# Mutating a minibinder against an inhibitor of growth protein

The binder covers a long helical surface on the N-terminal histone-binding domain of an inhibitor of growth protein. Leucines, isoleucines and aromatic rings run along this surface, with charged side chains at its margins. The binder, a 68-residue miniprotein, lays two helices against it.

Target sequence: MATAMYLEHYLDSIENLPCELQRNFQLMRELDQRTEDKKAEIDILAAEYISTVKSLSADQRVEHLQKIQSAYSKCREYSDDKVQLAMQTYEMVDKHIRRLDADLARFEADLKDKMEGSDFESSGGRGLKSKSVNLSSFCYC

Starting binder: MTRKERRSFIRERFLDRYRRRARSAKSPEVRSLIIAQALALIKIFFEADDESEEELEEAAREFLESLR

Predicted complex (target, then binder):
Amino acid sequence: MATAMYLEHYLDSIENLPCELQRNFQLMRELDQRTEDKKAEIDILAAEYISTVKSLSADQRVEHLQKIQSAYSKCREYSDDKVQLAMQTYEMVDKHIRRLDADLARFEADLKDKMEGSDFESSGGRGLKSKSVNLSSFCYC
Amino acid sequence: MTRKERRSFIRERFLDRYRRRARSAKSPEVRSLIIAQALALIKIFFEADDESEEELEEAAREFLESLR
């Protein structure tokens, strides 16, 4: 009875979590793709610079290196964005789970009241320590 | 870090909380509930990023083995 009911409550409480995670993981995949695209651009620019550097003027060398630096700066921006998104994802999941920790504490208290001194099957007619109505029955509401 | 490693890091932080809670559970009913909740969380993480069923099963096995 109680275990299945608390599990159903847990699953209902996190019903939206799969969609929220999917959204954040999809954005992480997009940032990863942008990073890979930019890394490929840097590889092309670097190879081009190496192959032509001896024939470039000083101004042309500066211009080419600035393109490479700008692309690298974008990769760092995407990396920072991925770290921030991971932190946001952690906080979002943590918010859901903190509430459920309170529900688990309630379940433990309910079971403790029923089991510690009131095992009806094994009591053999001794006075049973029946738990007075406590907050566990309110969890069903 | 790869996408899988970032996701695994986030997931494992929460699974560590469930491991500690399960190890300290005072009854088999509470322990079973904590385990079921952790397995549901593992499934949610893997389905959110279209991971394979094999990877899901391995993660679930690793969690259960960590409780012995």

All structures here are computed, and each effect on binding is an estimate that no experiment has tested. Every mutant is made from, and compared with, the working design, meaning the best binder so far.

1. What does Tyr18Phe, in the binder's first helix, do? Prediction: the mutant is level with the working design by the score and is not kept. Removing the hydroxyl ends a hydrogen bond to target Tyr10, but the ring stays against target Ile97 and adds Leu100. The hydroxyl appears dispensable.

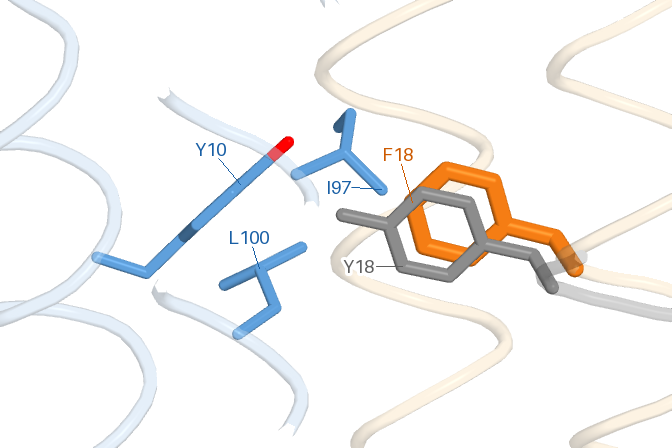
Tyr18Phe, with the old side chain in gray, the new one in orange, and target Tyr10, Ile97 and Leu100 in blue. In every panel, a dashed line is a polar contact in that particular model; the discussion ignores those that don't recur across predictions.

2. How does Arg6His, earlier in that helix, fare? Prediction: it underperforms in silico. The arginine forms a salt bridge with target Asp32, despite sitting near the positive target Lys82. Histidine, shorter and mostly neutral, rests on target Met28 instead, probably a poor exchange for the charge pair.

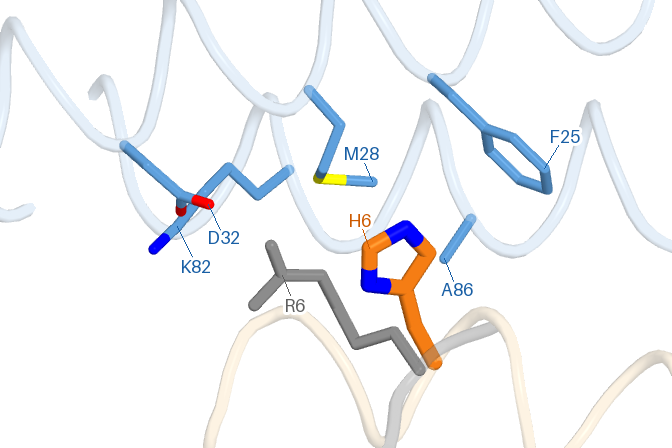
Arg6His beside target Met28, Asp32 and Lys82.

3. What follows from Arg6Asn + Phe14Tyr + Leu33Val + Asp49Phe? Prediction: the mutant is far less likely to bind, by the model, and cannot be placed reliably. The original residues supply salt bridges to target Asp32 and Arg29, and nonpolar contacts around target Val93 and Leu7. No single mutation can be blamed.

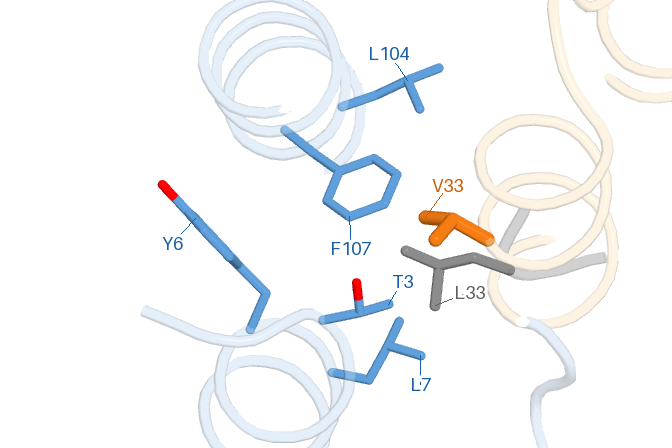
Leu33Val among target Tyr6, Leu7, Leu104 and Phe107.

4. Does Ile34Ala, in the second helix, matter? Prediction: the score is essentially unchanged, so the working design stays. Alanine gives up the contact with target Leu104, while binder Arg17 gains a hydrogen bond to target Tyr90. The lost packing may be minor, or offset.

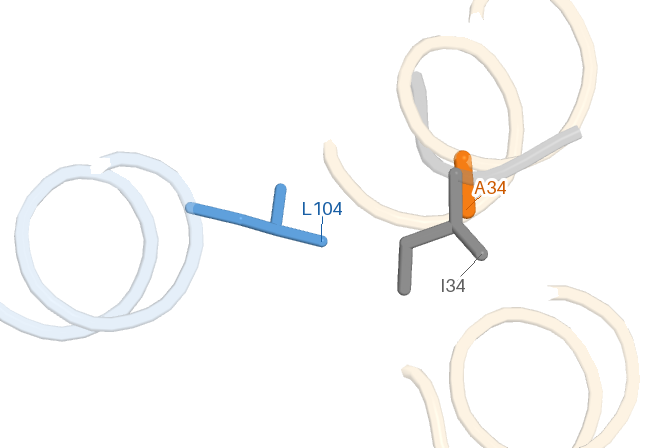
Ile34Ala next to target Leu104.

5. What about Glu29Ile, in the same helix? Prediction: the modelled interface deteriorates. Glutamate lies against target Phe107 and Leu111, whereas isoleucine keeps only Leu111, and binder Ala36 loses target Leu7. Glutamate's methylene groups can pack too, and may fit here better than a branched side chain.

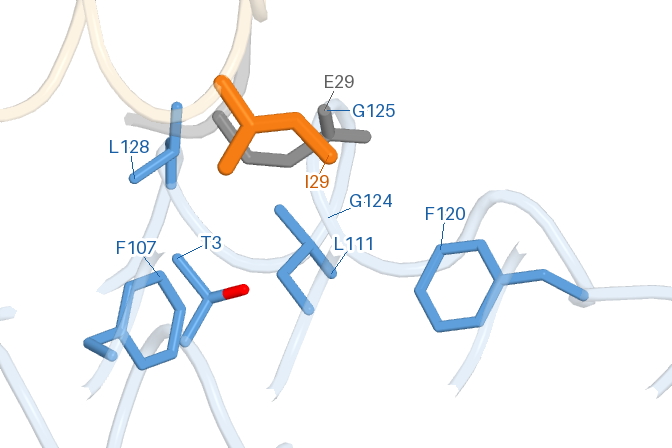
Glu29Ile near target Phe107 and Leu111.

6. Where does Arg3Ala + Phe14Asn + Tyr18Phe + Leu33Gln lead? Prediction: this mutant is inferior by the score. The binder sits differently, with its Ala3 and Gln33 making no lasting contact. Binder Phe14 covers target Tyr90, Val93, Asp94 and Ile97, but asparagine retains only Ile97. Losing that ring may contribute, though the effects are entangled.

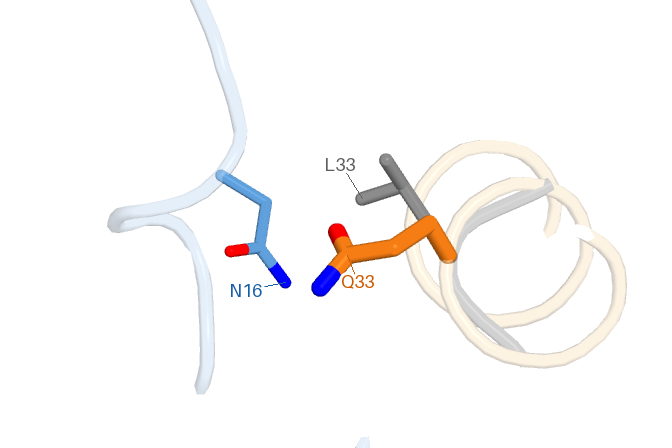
Leu33Gln in overlaid binders, with target Asn16.

7. How does Arg3Gln + Glu29Ala + Ile44Gly + Phe45His compare? Prediction: it underperforms badly in silico, and no dependable arrangement emerges. In the working design, Ile44 and Phe45 cover target Ile14, Leu17, Pro18, Leu21 and Phe25. Stripping that nonpolar cover and putting flexible glycine into a helix are plausible causes, neither tested alone.

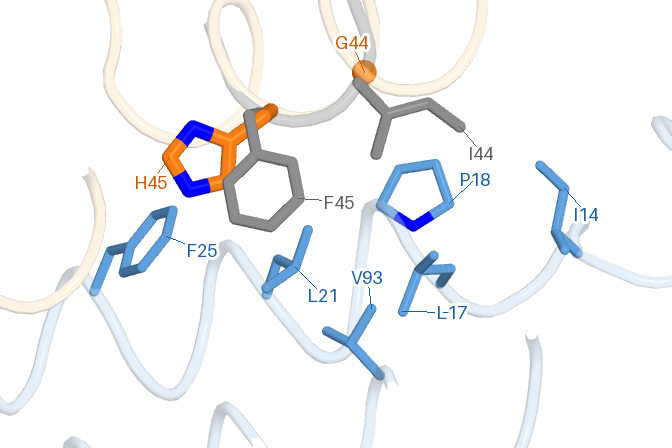
Ile44Gly + Phe45His overlaid near target Ile14, Leu17, Pro18, Leu21 and Phe25.

8. What comes of Phe14Leu + Val30Ala + Leu33Met + Ala48Ser? Prediction: by the model, binding becomes much less likely, and the binder's position is uncertain. Each swap looks mild, but together they alter residues facing target Tyr90, Phe107 and Phe25. Small packing defects may add up along the interface.

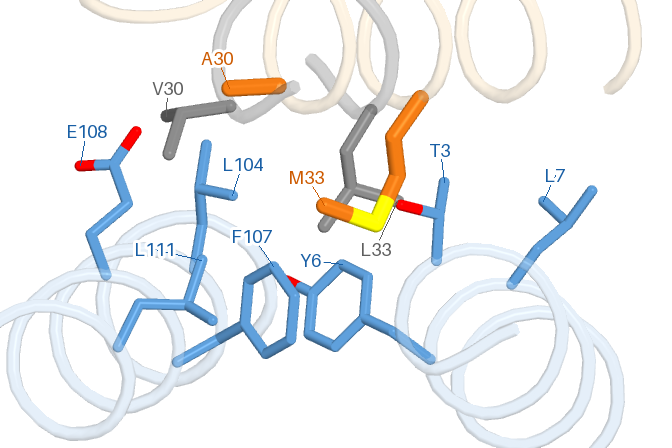
Val30Ala + Leu33Met with target Leu7, Leu104, Phe107 and Glu108.

9. What does Arg3Ala do alone? Prediction: the mutant is superior by the score and becomes the working design. The salt bridge to target Asp32 gives way to a backbone hydrogen bond with that residue, and alanine nestles against target Met28 and Arg29. Binder Arg6 now touches target Lys82, although binder Arg7 nears the like-charged target Arg29. A small side chain may let this end of the first helix settle closer.

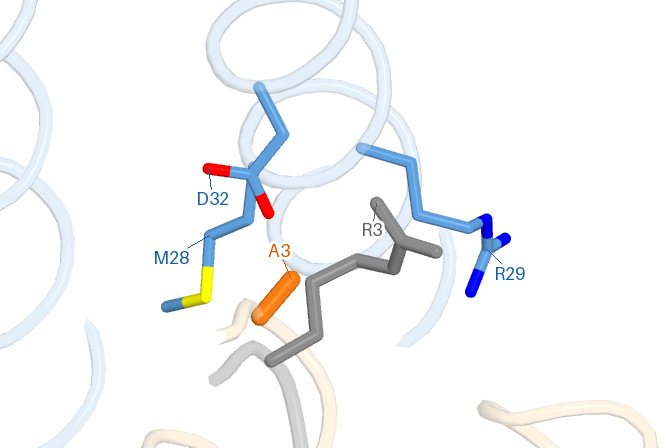
Arg3Ala beside target Met28, Arg29 and Asp32.

10. And Arg7Tyr, one turn along? Prediction: a near tie in silico, and the mutation is not retained. Tyrosine removes the positive charge near target Arg29, keeps target Phe25 and trades Met28 for Leu21. Binder Ala3 and Lys4 gain contact with target Phe25 as binder Phe45 and Ala48 lose it, suggesting that packing is merely redistributed.

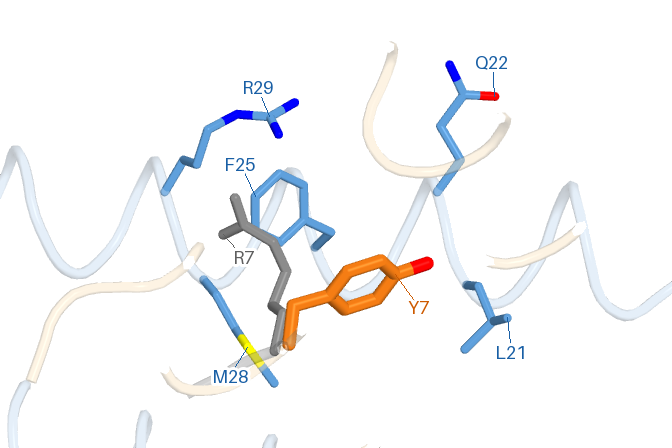
Arg7Tyr among target Leu21, Phe25, Met28 and Arg29.

11. What happens with Ile10Glu + Arg17Phe + Gln37Leu + Asp49Leu? Prediction: the modelled interface deteriorates sharply. The binder shifts, and its Phe17 finds target Ile97, Leu100, Asp101 and Leu104. However, salt bridges to target Asp94, Arg29 and Asp32 disappear, and binder Glu10 brings a charge against nonpolar target Phe25 and Val93. The new packing apparently cannot compensate.

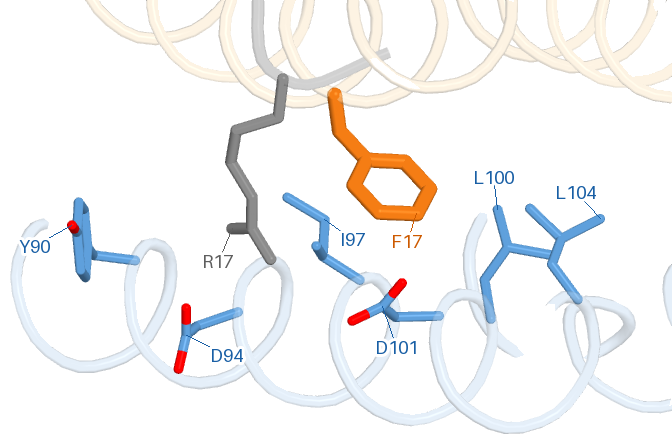
Arg17Phe with target Asp94, Ile97, Leu100 and Leu104.

12. How does Tyr18Ile fare? Prediction: it is inferior to the working design by the score. Tyrosine leans on target Ile97, which isoleucine only grazes. Since phenylalanine alone is tolerated here, the reach of an aromatic ring seems to be what counts.

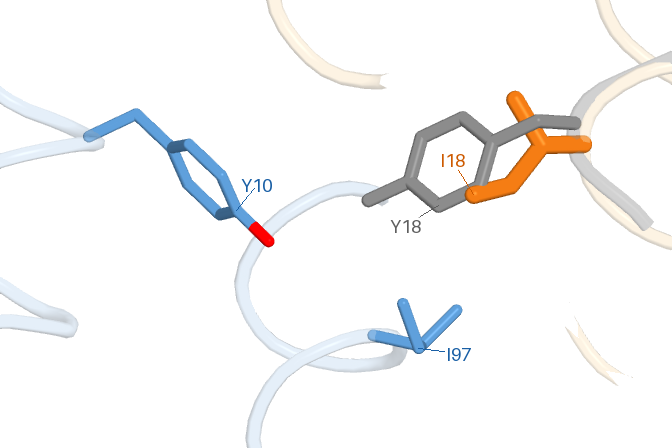
Tyr18Ile near target Tyr10 and Ile97.

13. What results from Thr2Ser + Arg13His + Leu33Gln + Ala40Met? Prediction: this mutant outperforms the working design in silico and replaces it. Where alanine scarcely reaches the target, binder Met40 spreads over target Leu7, Tyr10, Leu11, Ile14 and Leu100. Binder His13 and Gln33 pack against and hydrogen-bond to target Tyr90 and Tyr10, respectively, while binder Ser2 stays peripheral. Binder Gln37 moves its hydrogen bond from target Tyr10 to the backbone of target Leu100. Both nonpolar filling and polar pairing may help, but their shares are unknown.

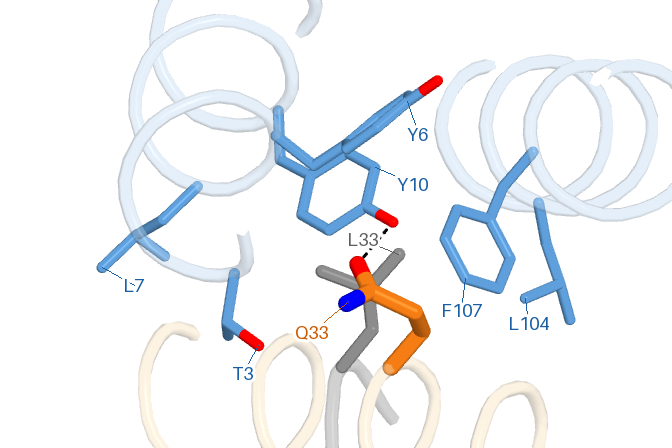
Leu33Gln among target Tyr6, Tyr10 and Phe107.

14. What is the effect of Gln37Asp, midway along the second helix? Prediction: the mutant is far inferior by the score, with no trustworthy placement. Glutamine lies against target Tyr10 and Leu100 and hydrogen-bonds to the latter's backbone. Aspartate is shorter, lacks a side-chain donor and would probably bury an unpaired charge.

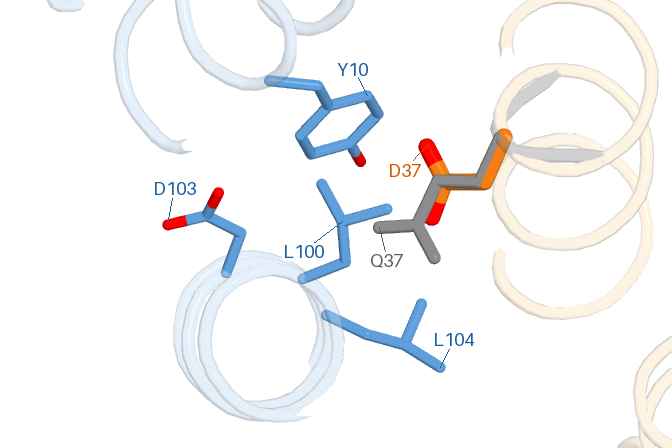
Gln37Asp overlaid beside target Tyr10, Leu100 and Asp103.

15. How does Ile10Leu + Phe14Asn + Tyr18Phe + Phe46Leu perform? Prediction: it is much less likely to bind, by the model, which finds no convincing complex. Binder Ile10 meets target Thr89, whereas binder Phe46 has no consistent partner on the target. Removing the binder's Phe14 ring is again a suspect, though not an isolated one.

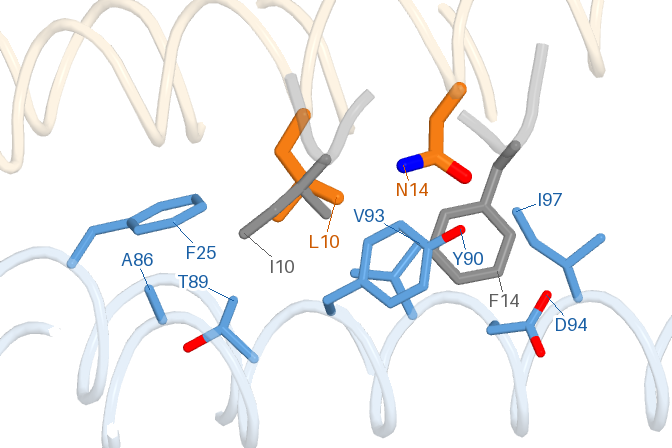
Ile10Leu + Phe14Asn with target Thr89, Tyr90, Val93 and Ile97.

16. What does Arg7Met + Phe14Ile + Ala36Asn + Glu47Tyr bring? Prediction: in silico it underperforms by a wide margin, leaving its placement unresolved. Binder Ala36 and Glu47 make little or no target contact beforehand. Suspicion therefore falls more on replacing binder Phe14, or binder Arg7 against target Phe25 and Met28, but the contacts cannot settle the cause.

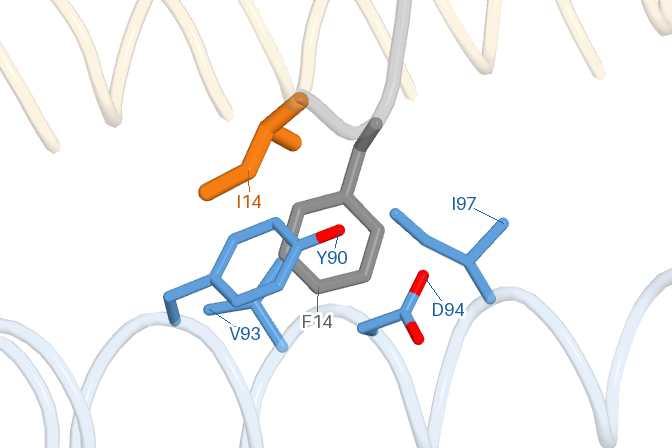
Phe14Ile beside target Tyr90, Val93, Asp94 and Ile97.

The best design is mutant 13, which carries Thr2Ser + Arg3Ala + Arg13His + Leu33Gln + Ala40Met relative to the start. It is far superior to the starting binder by the score, and its interface is predicted with confidence.

Final binder: MSAKERRSFIREHFLDRYRRRARSAKSPEVRSQIIAQALMLIKIFFEADDESEEELEEAAREFLESLR

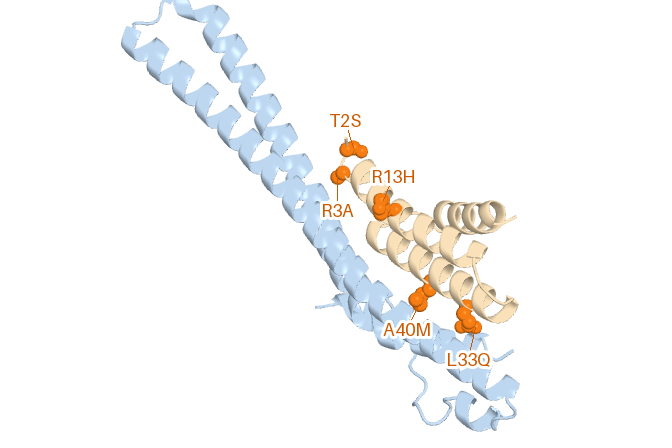
The final complex, with the target pale blue, the binder pale orange and side chains that differ from the start as orange spheres.

What, then, does this target want? On the binder's first helix, the predictions favor a small residue at position 3, arginine at 6 to pair with target Asp32, and aromatic rings at 14 and 18 around target Ile97. Every mutant lacking Phe14 fares worse, although each carries other mutations too.

On the second helix, they favor glutamine at 37 and, on evidence from combined mutations, large nonpolar side chains at 40, 44 and 45. Binder Met40 is favored as part of a set that includes His13 and Gln33, the hydrogen-bond partners of the target's tyrosines. The best design also keeps salt bridges from binder Arg17 and Asp49 to target Asp94 and Arg29.

The predictions argue against aspartate at binder position 37, histidine at 6, isoleucine at 18 or 29, and wholesale exchange of polar contacts for greasy ones.